Our target is an HTH arsR-type domain-containing protein: MADELEPAELAAVFGALSNPARLAIMQWLKDPSDFPPQLEPAEQVGVCLKHIQSRAGVSQSTASQYMAVLQRAHLVTSTKIGPWVHYKRNADYLDRLTETIKTDL

We start from this 85-residue minibinder: DNLSKYELIKRIKMIIAKGFAEKYLKNGGKISEKDAKEIEKKSDKEVIEKYGEENLDLAKEIFEQMKEMASKMSAEEFLKFYKSQ

The site consists mostly of two target loops, one running from Pro37 through Leu39 and Glu40 to Pro41, the other presenting Pro83 beside Trp84. The binder faces them mainly with its first and third helices. Every structure and outcome here comes from computation, and none has been measured. We compare each variant with the parent sequence, meaning the best design so far.

Let's begin with K72Y, in helix 3, where the lysine rests against the target's Pro83. The modeled complex suggests that this substitution loosens binding. No reliable bound arrangement emerges, so we have no new contacts to inspect.

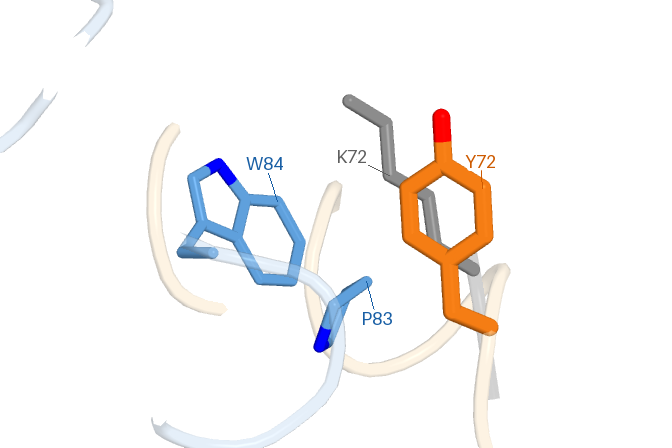
K72Y near target Pro83 and Trp84, with the old side chain gray, the new one orange and target residues blue. These views use one predicted model apiece and draw its polar contacts as dashes; the description keeps to bonds found in a majority of the models.

In helix 4, F81I replaces a phenylalanine that grazes the target's Glu40 and Ile81. This variant is predicted to lower affinity. Its placement is uncertain, but a shorter, branched side chain may lack the ring's reach.

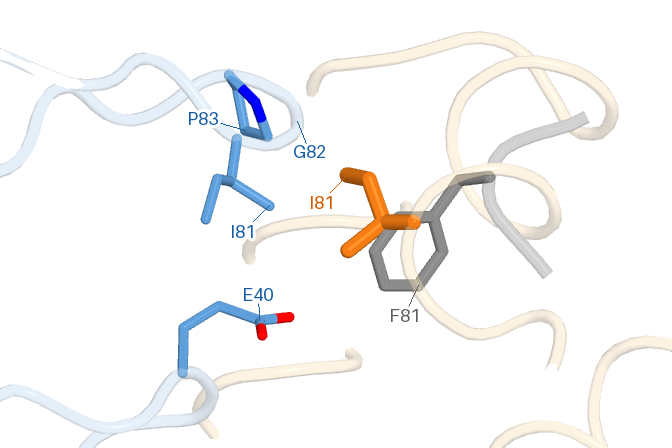
F81I overlaid on the parent's pose, with target Glu40, Ile81 and Pro83.

E61V changes a helix 3 glutamate lying against the target's Pro37. With valine in place, the binder is expected to underperform the parent sequence. The model cannot dock it convincingly; perhaps this position prefers a polar side chain.

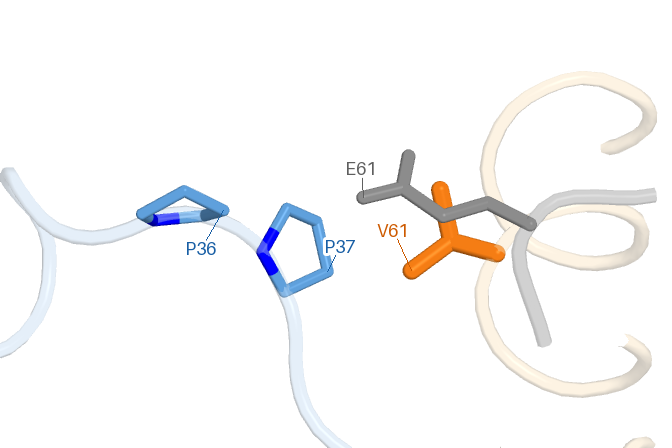
E61V beside target Pro36 and Pro37.

Now take Q65E. This helix 3 glutamine hydrogen-bonds to the target backbone at Pro37 and Leu39, and also leans on that leucine. The prediction is looser binding, with no dependable geometry. Glutamate lacks the amide's hydrogen-bond donor, so it probably cannot satisfy a backbone carbonyl.

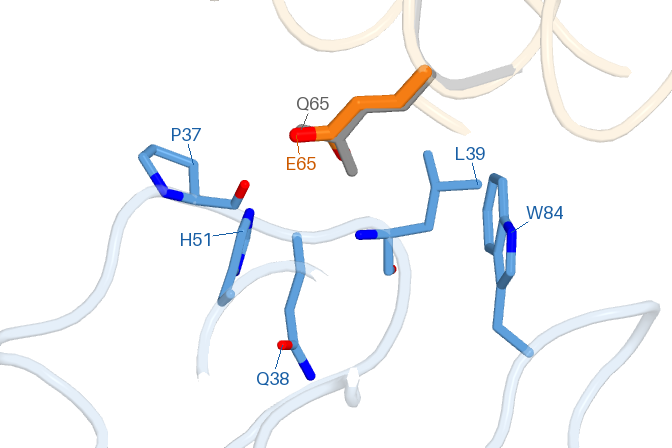
Q65E overlaid on the parent's pose, with target Pro37, Gln38 and Leu39.

K5M, in helix 1, removes the charge from a lysine that only brushes the target's Pro37. The variant is computed to be affinity-lowering. Its position on the target is unresolved, and so faint a starting contact does not explain why.

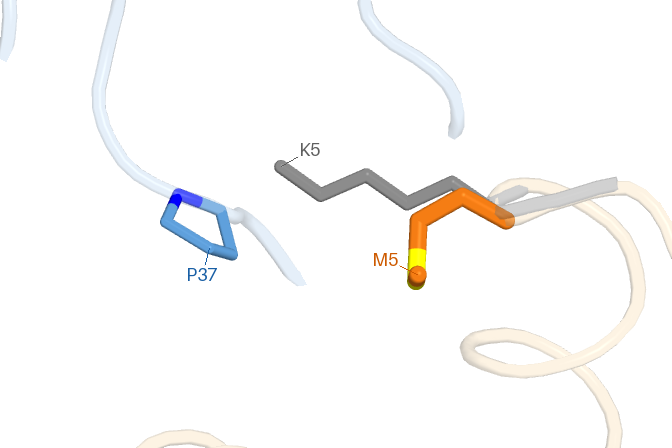
K5M overlaid on the parent's pose, with target Pro37.

K72W brings us back to the lysine on the target's Pro83. With tryptophan there, the binder is predicted to fall behind the parent sequence. As with tyrosine, no clear binding mode appears, suggesting that large aromatic rings fit poorly here.

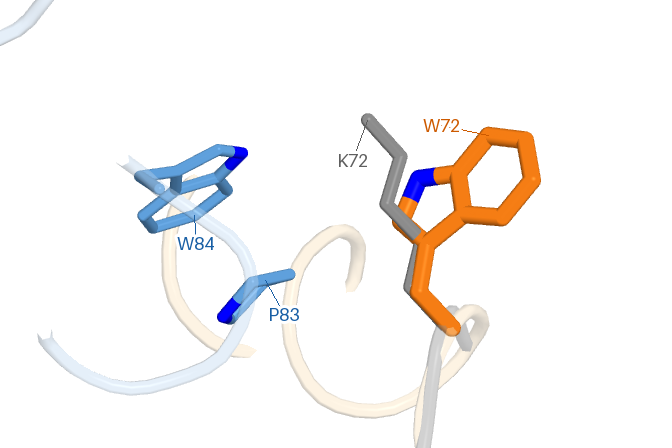
K72W overlaid on the parent's pose, with target Pro83 and Trp84.

Next we pair L58S with E61D, changing two helix 3 residues that both contact the target's Pro37. Modeling suggests that the pair weakens binding, and the complex is poorly defined. Losing leucine's nonpolar surface could be responsible, but this variant cannot separate the two substitutions.

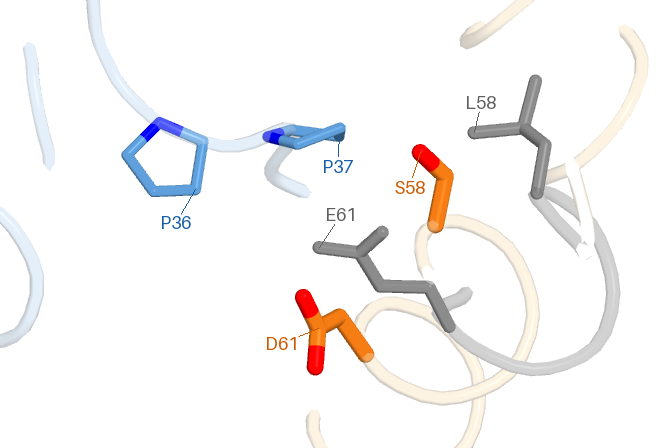
L58S and E61D beside target Pro36 and Pro37.

F81Y adds a hydroxyl to the ring that skims the target's Glu40 and Ile81. This variant is predicted to enhance affinity greatly. The tyrosine hydrogen-bonds to Glu40, which likely turns a marginal contact into a specific one while preserving the ring. F81Y joins the parent sequence.

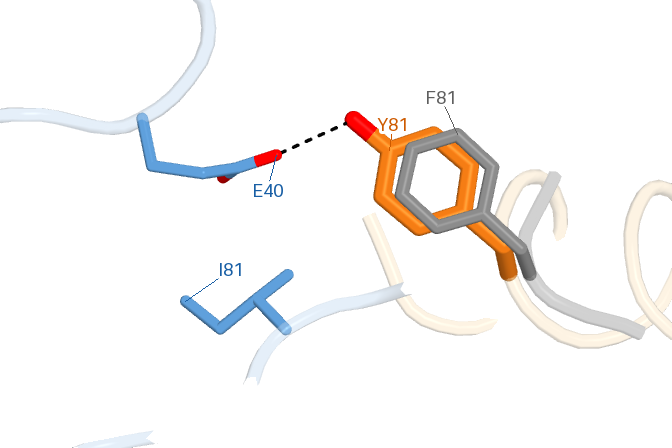
F81Y with target Glu40 and Ile81.

On that background, E61D alone shortens the glutamate against the target's Pro37. With aspartate in place, the binder is expected to outperform the parent sequence, and we carry it forward. Asp61 keeps the charge but hardly reaches the proline, so the contacts do not explain the gain. It does point to L58S as the earlier pair's problem, although the background differs.

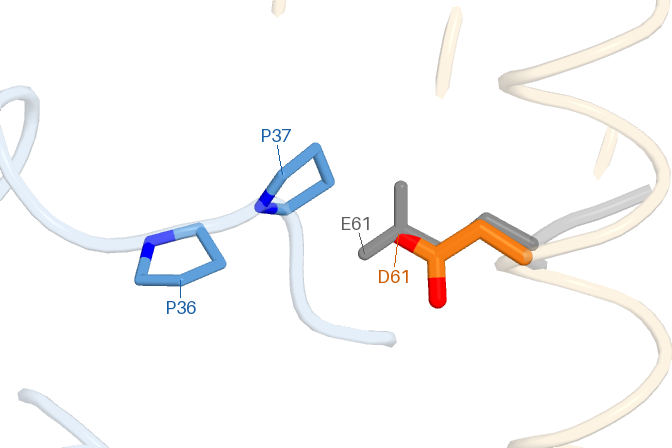
E61D beside target Pro36 and Pro37.

L58F enlarges the leucine that sits on the target's Pro37. The modeled complex suggests much looser binding. Phenylalanine still meets the proline, but the binder's Ile9 loses its own contact there, so the ring may be crowding out a neighbor.

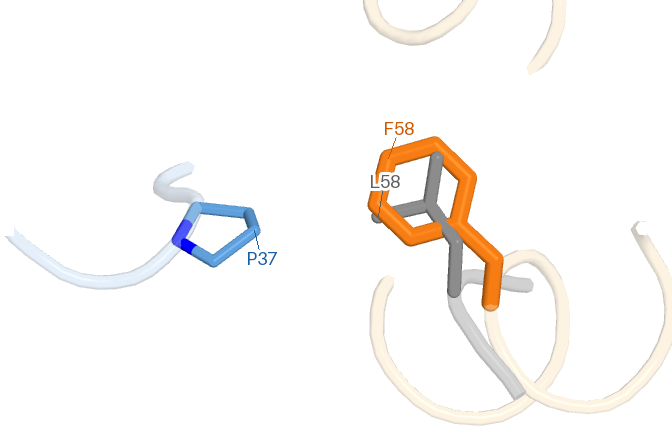
L58F with target Pro37.

Consider M69I, at a helix 3 methionine nestled among the target's Leu39, Pro83 and Trp84. This variant is computed to lower affinity sharply, and no trustworthy complex results. Methionine's long, flexible chain probably spans the two loops in a way that branched isoleucine cannot.

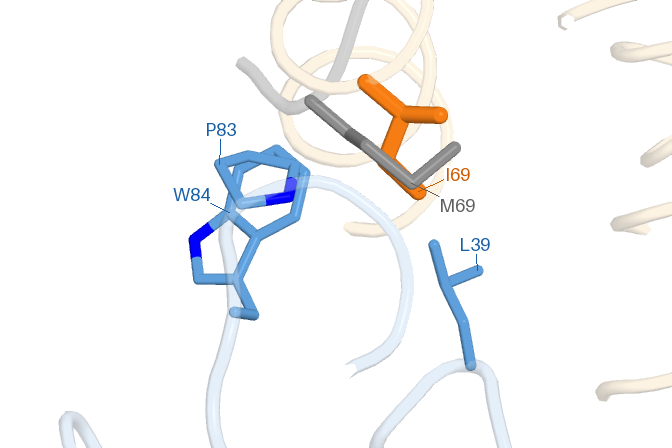
M69I among target Leu39, Pro83 and Trp84.

K5M now comes with D61V. In the parent sequence, Lys5 lightly touches the target's Ser33, Phe35 and Pro37, while Asp61 grazes that same proline. With both substitutions, the binder is predicted to do worse. Met5 makes no lasting contact and Val61 stays peripheral, so two charges are apparently given up for no extra packing.

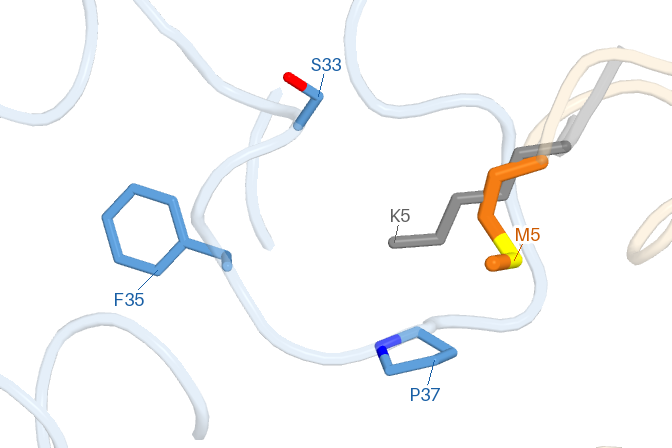
K5M near target Ser33, Phe35 and Pro37.

Another pair is K10H with K72E. Lys10, in helix 1, has no consistent target partner, while Lys72 lies on the target's Pro83. The model suggests tighter binding, and both substitutions enter the parent sequence. Glu72 keeps the proline contact, forms a salt bridge with the target's Lys50, and both packs against and hydrogen-bonds to its Trp84. His10 remains unengaged, making Glu72 the likelier contributor, though neither is tested alone.

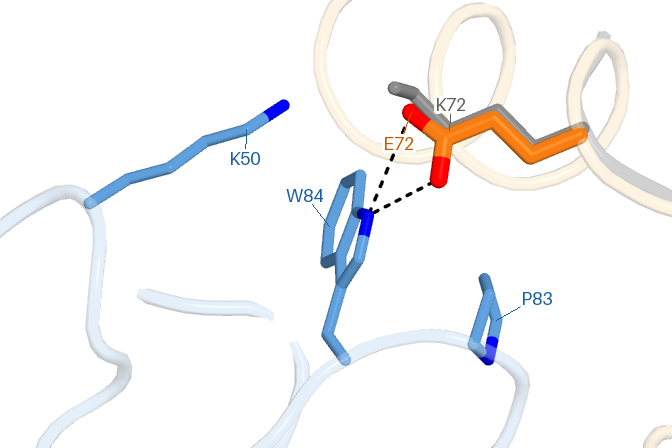
K72E with target Lys50, Pro83 and Trp84.

What about K13I with E68F? Lys13, in helix 1, lies along the target's Leu39, hydrogen-bonds to its backbone and forms a salt bridge with Glu40. Glu68, in helix 3, pairs with the target's Lys50 and touches Trp84. Predicted affinity drops steeply, and the binder has no settled placement. Removing both salt bridges is a plausible cause, but we cannot apportion the loss.

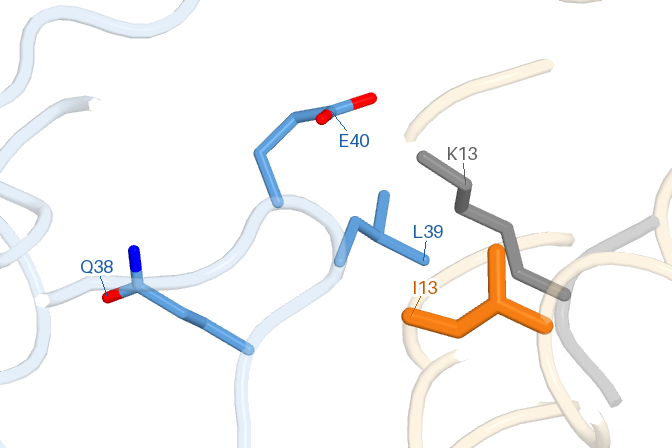
K13I with target Gln38, Leu39 and Glu40.

Y6H with Q65F changes the helix 1 tyrosine on the target's Pro41 and the glutamine that bonds to the target backbone at Pro37 and Leu39. Modeling suggests far weaker binding, without a credible docked structure. Phenylalanine cannot make glutamine's hydrogen bonds, and the smaller ring at position 6 may cost something too.

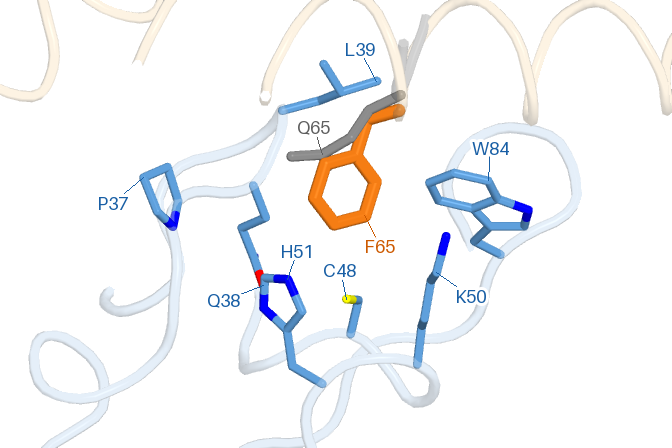
Q65F with nearby target residues, including Pro37, Gln38 and Leu39.

I62S replaces a helix 3 isoleucine pressed against the target's Leu39. With serine in place, the binder is expected to fall far short of the parent sequence. Its orientation is uncertain; a small polar residue presumably leaves that leucine poorly covered.

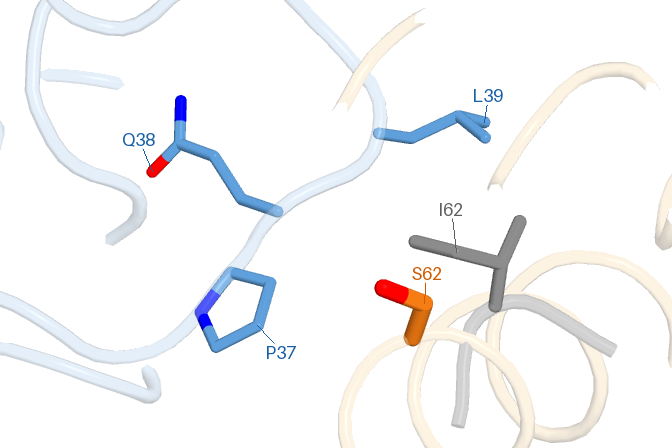
I62S with target Pro37, Gln38 and Leu39.

E68D shortens the glutamate that meets the target's Lys50 and Trp84. This variant is computed to be roughly affinity-preserving, and the parent sequence keeps Glu68. Aspartate retains the tryptophan contact but loses the salt bridge, perhaps tolerably because the binder's Glu72 can also pair with Lys50.

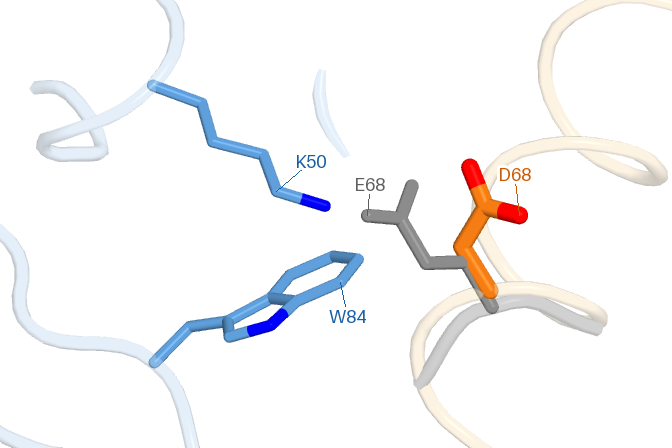
E68D with target Lys50 and Trp84.

K13L changes only the lysine that holds the target's Leu39 and Glu40. With leucine there, the binder is predicted to trail the parent sequence by a wide margin, and it finds no well-defined fit. Leucine offers nonpolar surface but no charged amino group, suggesting that lysine's polar bonds are what matter.

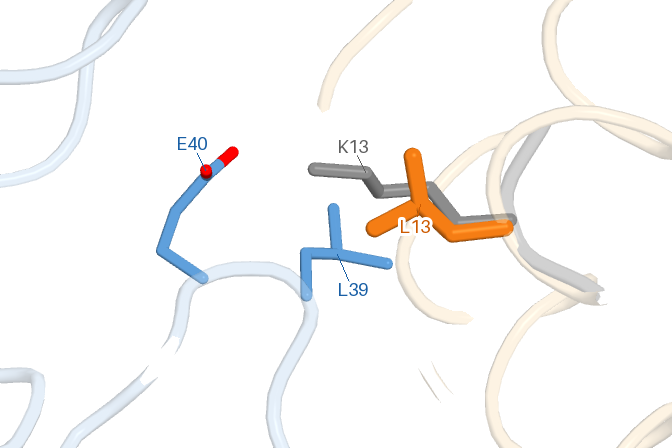
K13L overlaid on the parent's pose, with target Leu39 and Glu40.

The best design overall, predicted to bind far better than the start, carries K10H, E61D, K72E and F81Y: DNLSKYELIHRIKMIIAKGFAEKYLKNGGKISEKDAKEIEKKSDKEVIEKYGEENLDLAKDIFEQMKEMASEMSAEEFLKYYKSQ

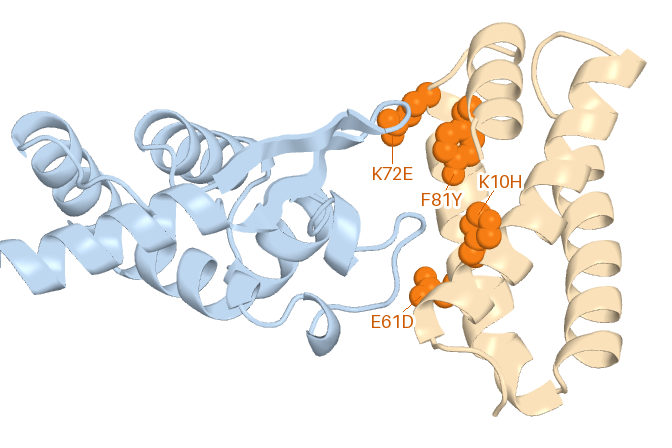
The final complex, with the target pale blue, the binder pale orange and side chains that differ from the start as orange spheres.

So what does this target want? The predictions favor closely fitted nonpolar cover for its loops. The binder's Ile9 and Leu58 meet the target's Pro37, Ile62 and Met66 meet its Leu39, and a flexible Met69 reaches from that leucine to its Pro83 and Trp84. The binder's Tyr6 and Met73 cover the target's Pro41 and Pro83, though their individual contributions are untested.

Around that packing, the predictions favor matched polar partners: an amide at binder position 65 for the loop backbone, and lysine at 13 and tyrosine at 81 for the target's Glu40. They also favor acids at binder positions 68 and 72, facing the target's Lys50 and Trp84. Either acid serves at 68, while the evidence for Glu72 comes paired with His10. At binder position 61, aspartate is preferred.

Finally, they argue against large aromatics at binder positions 58 and 72, serine at 62 and probably 58, isoleucine at 69 or 81, glutamate at 65, and trading the charges at 5, 13 or 61 for nonpolar side chains.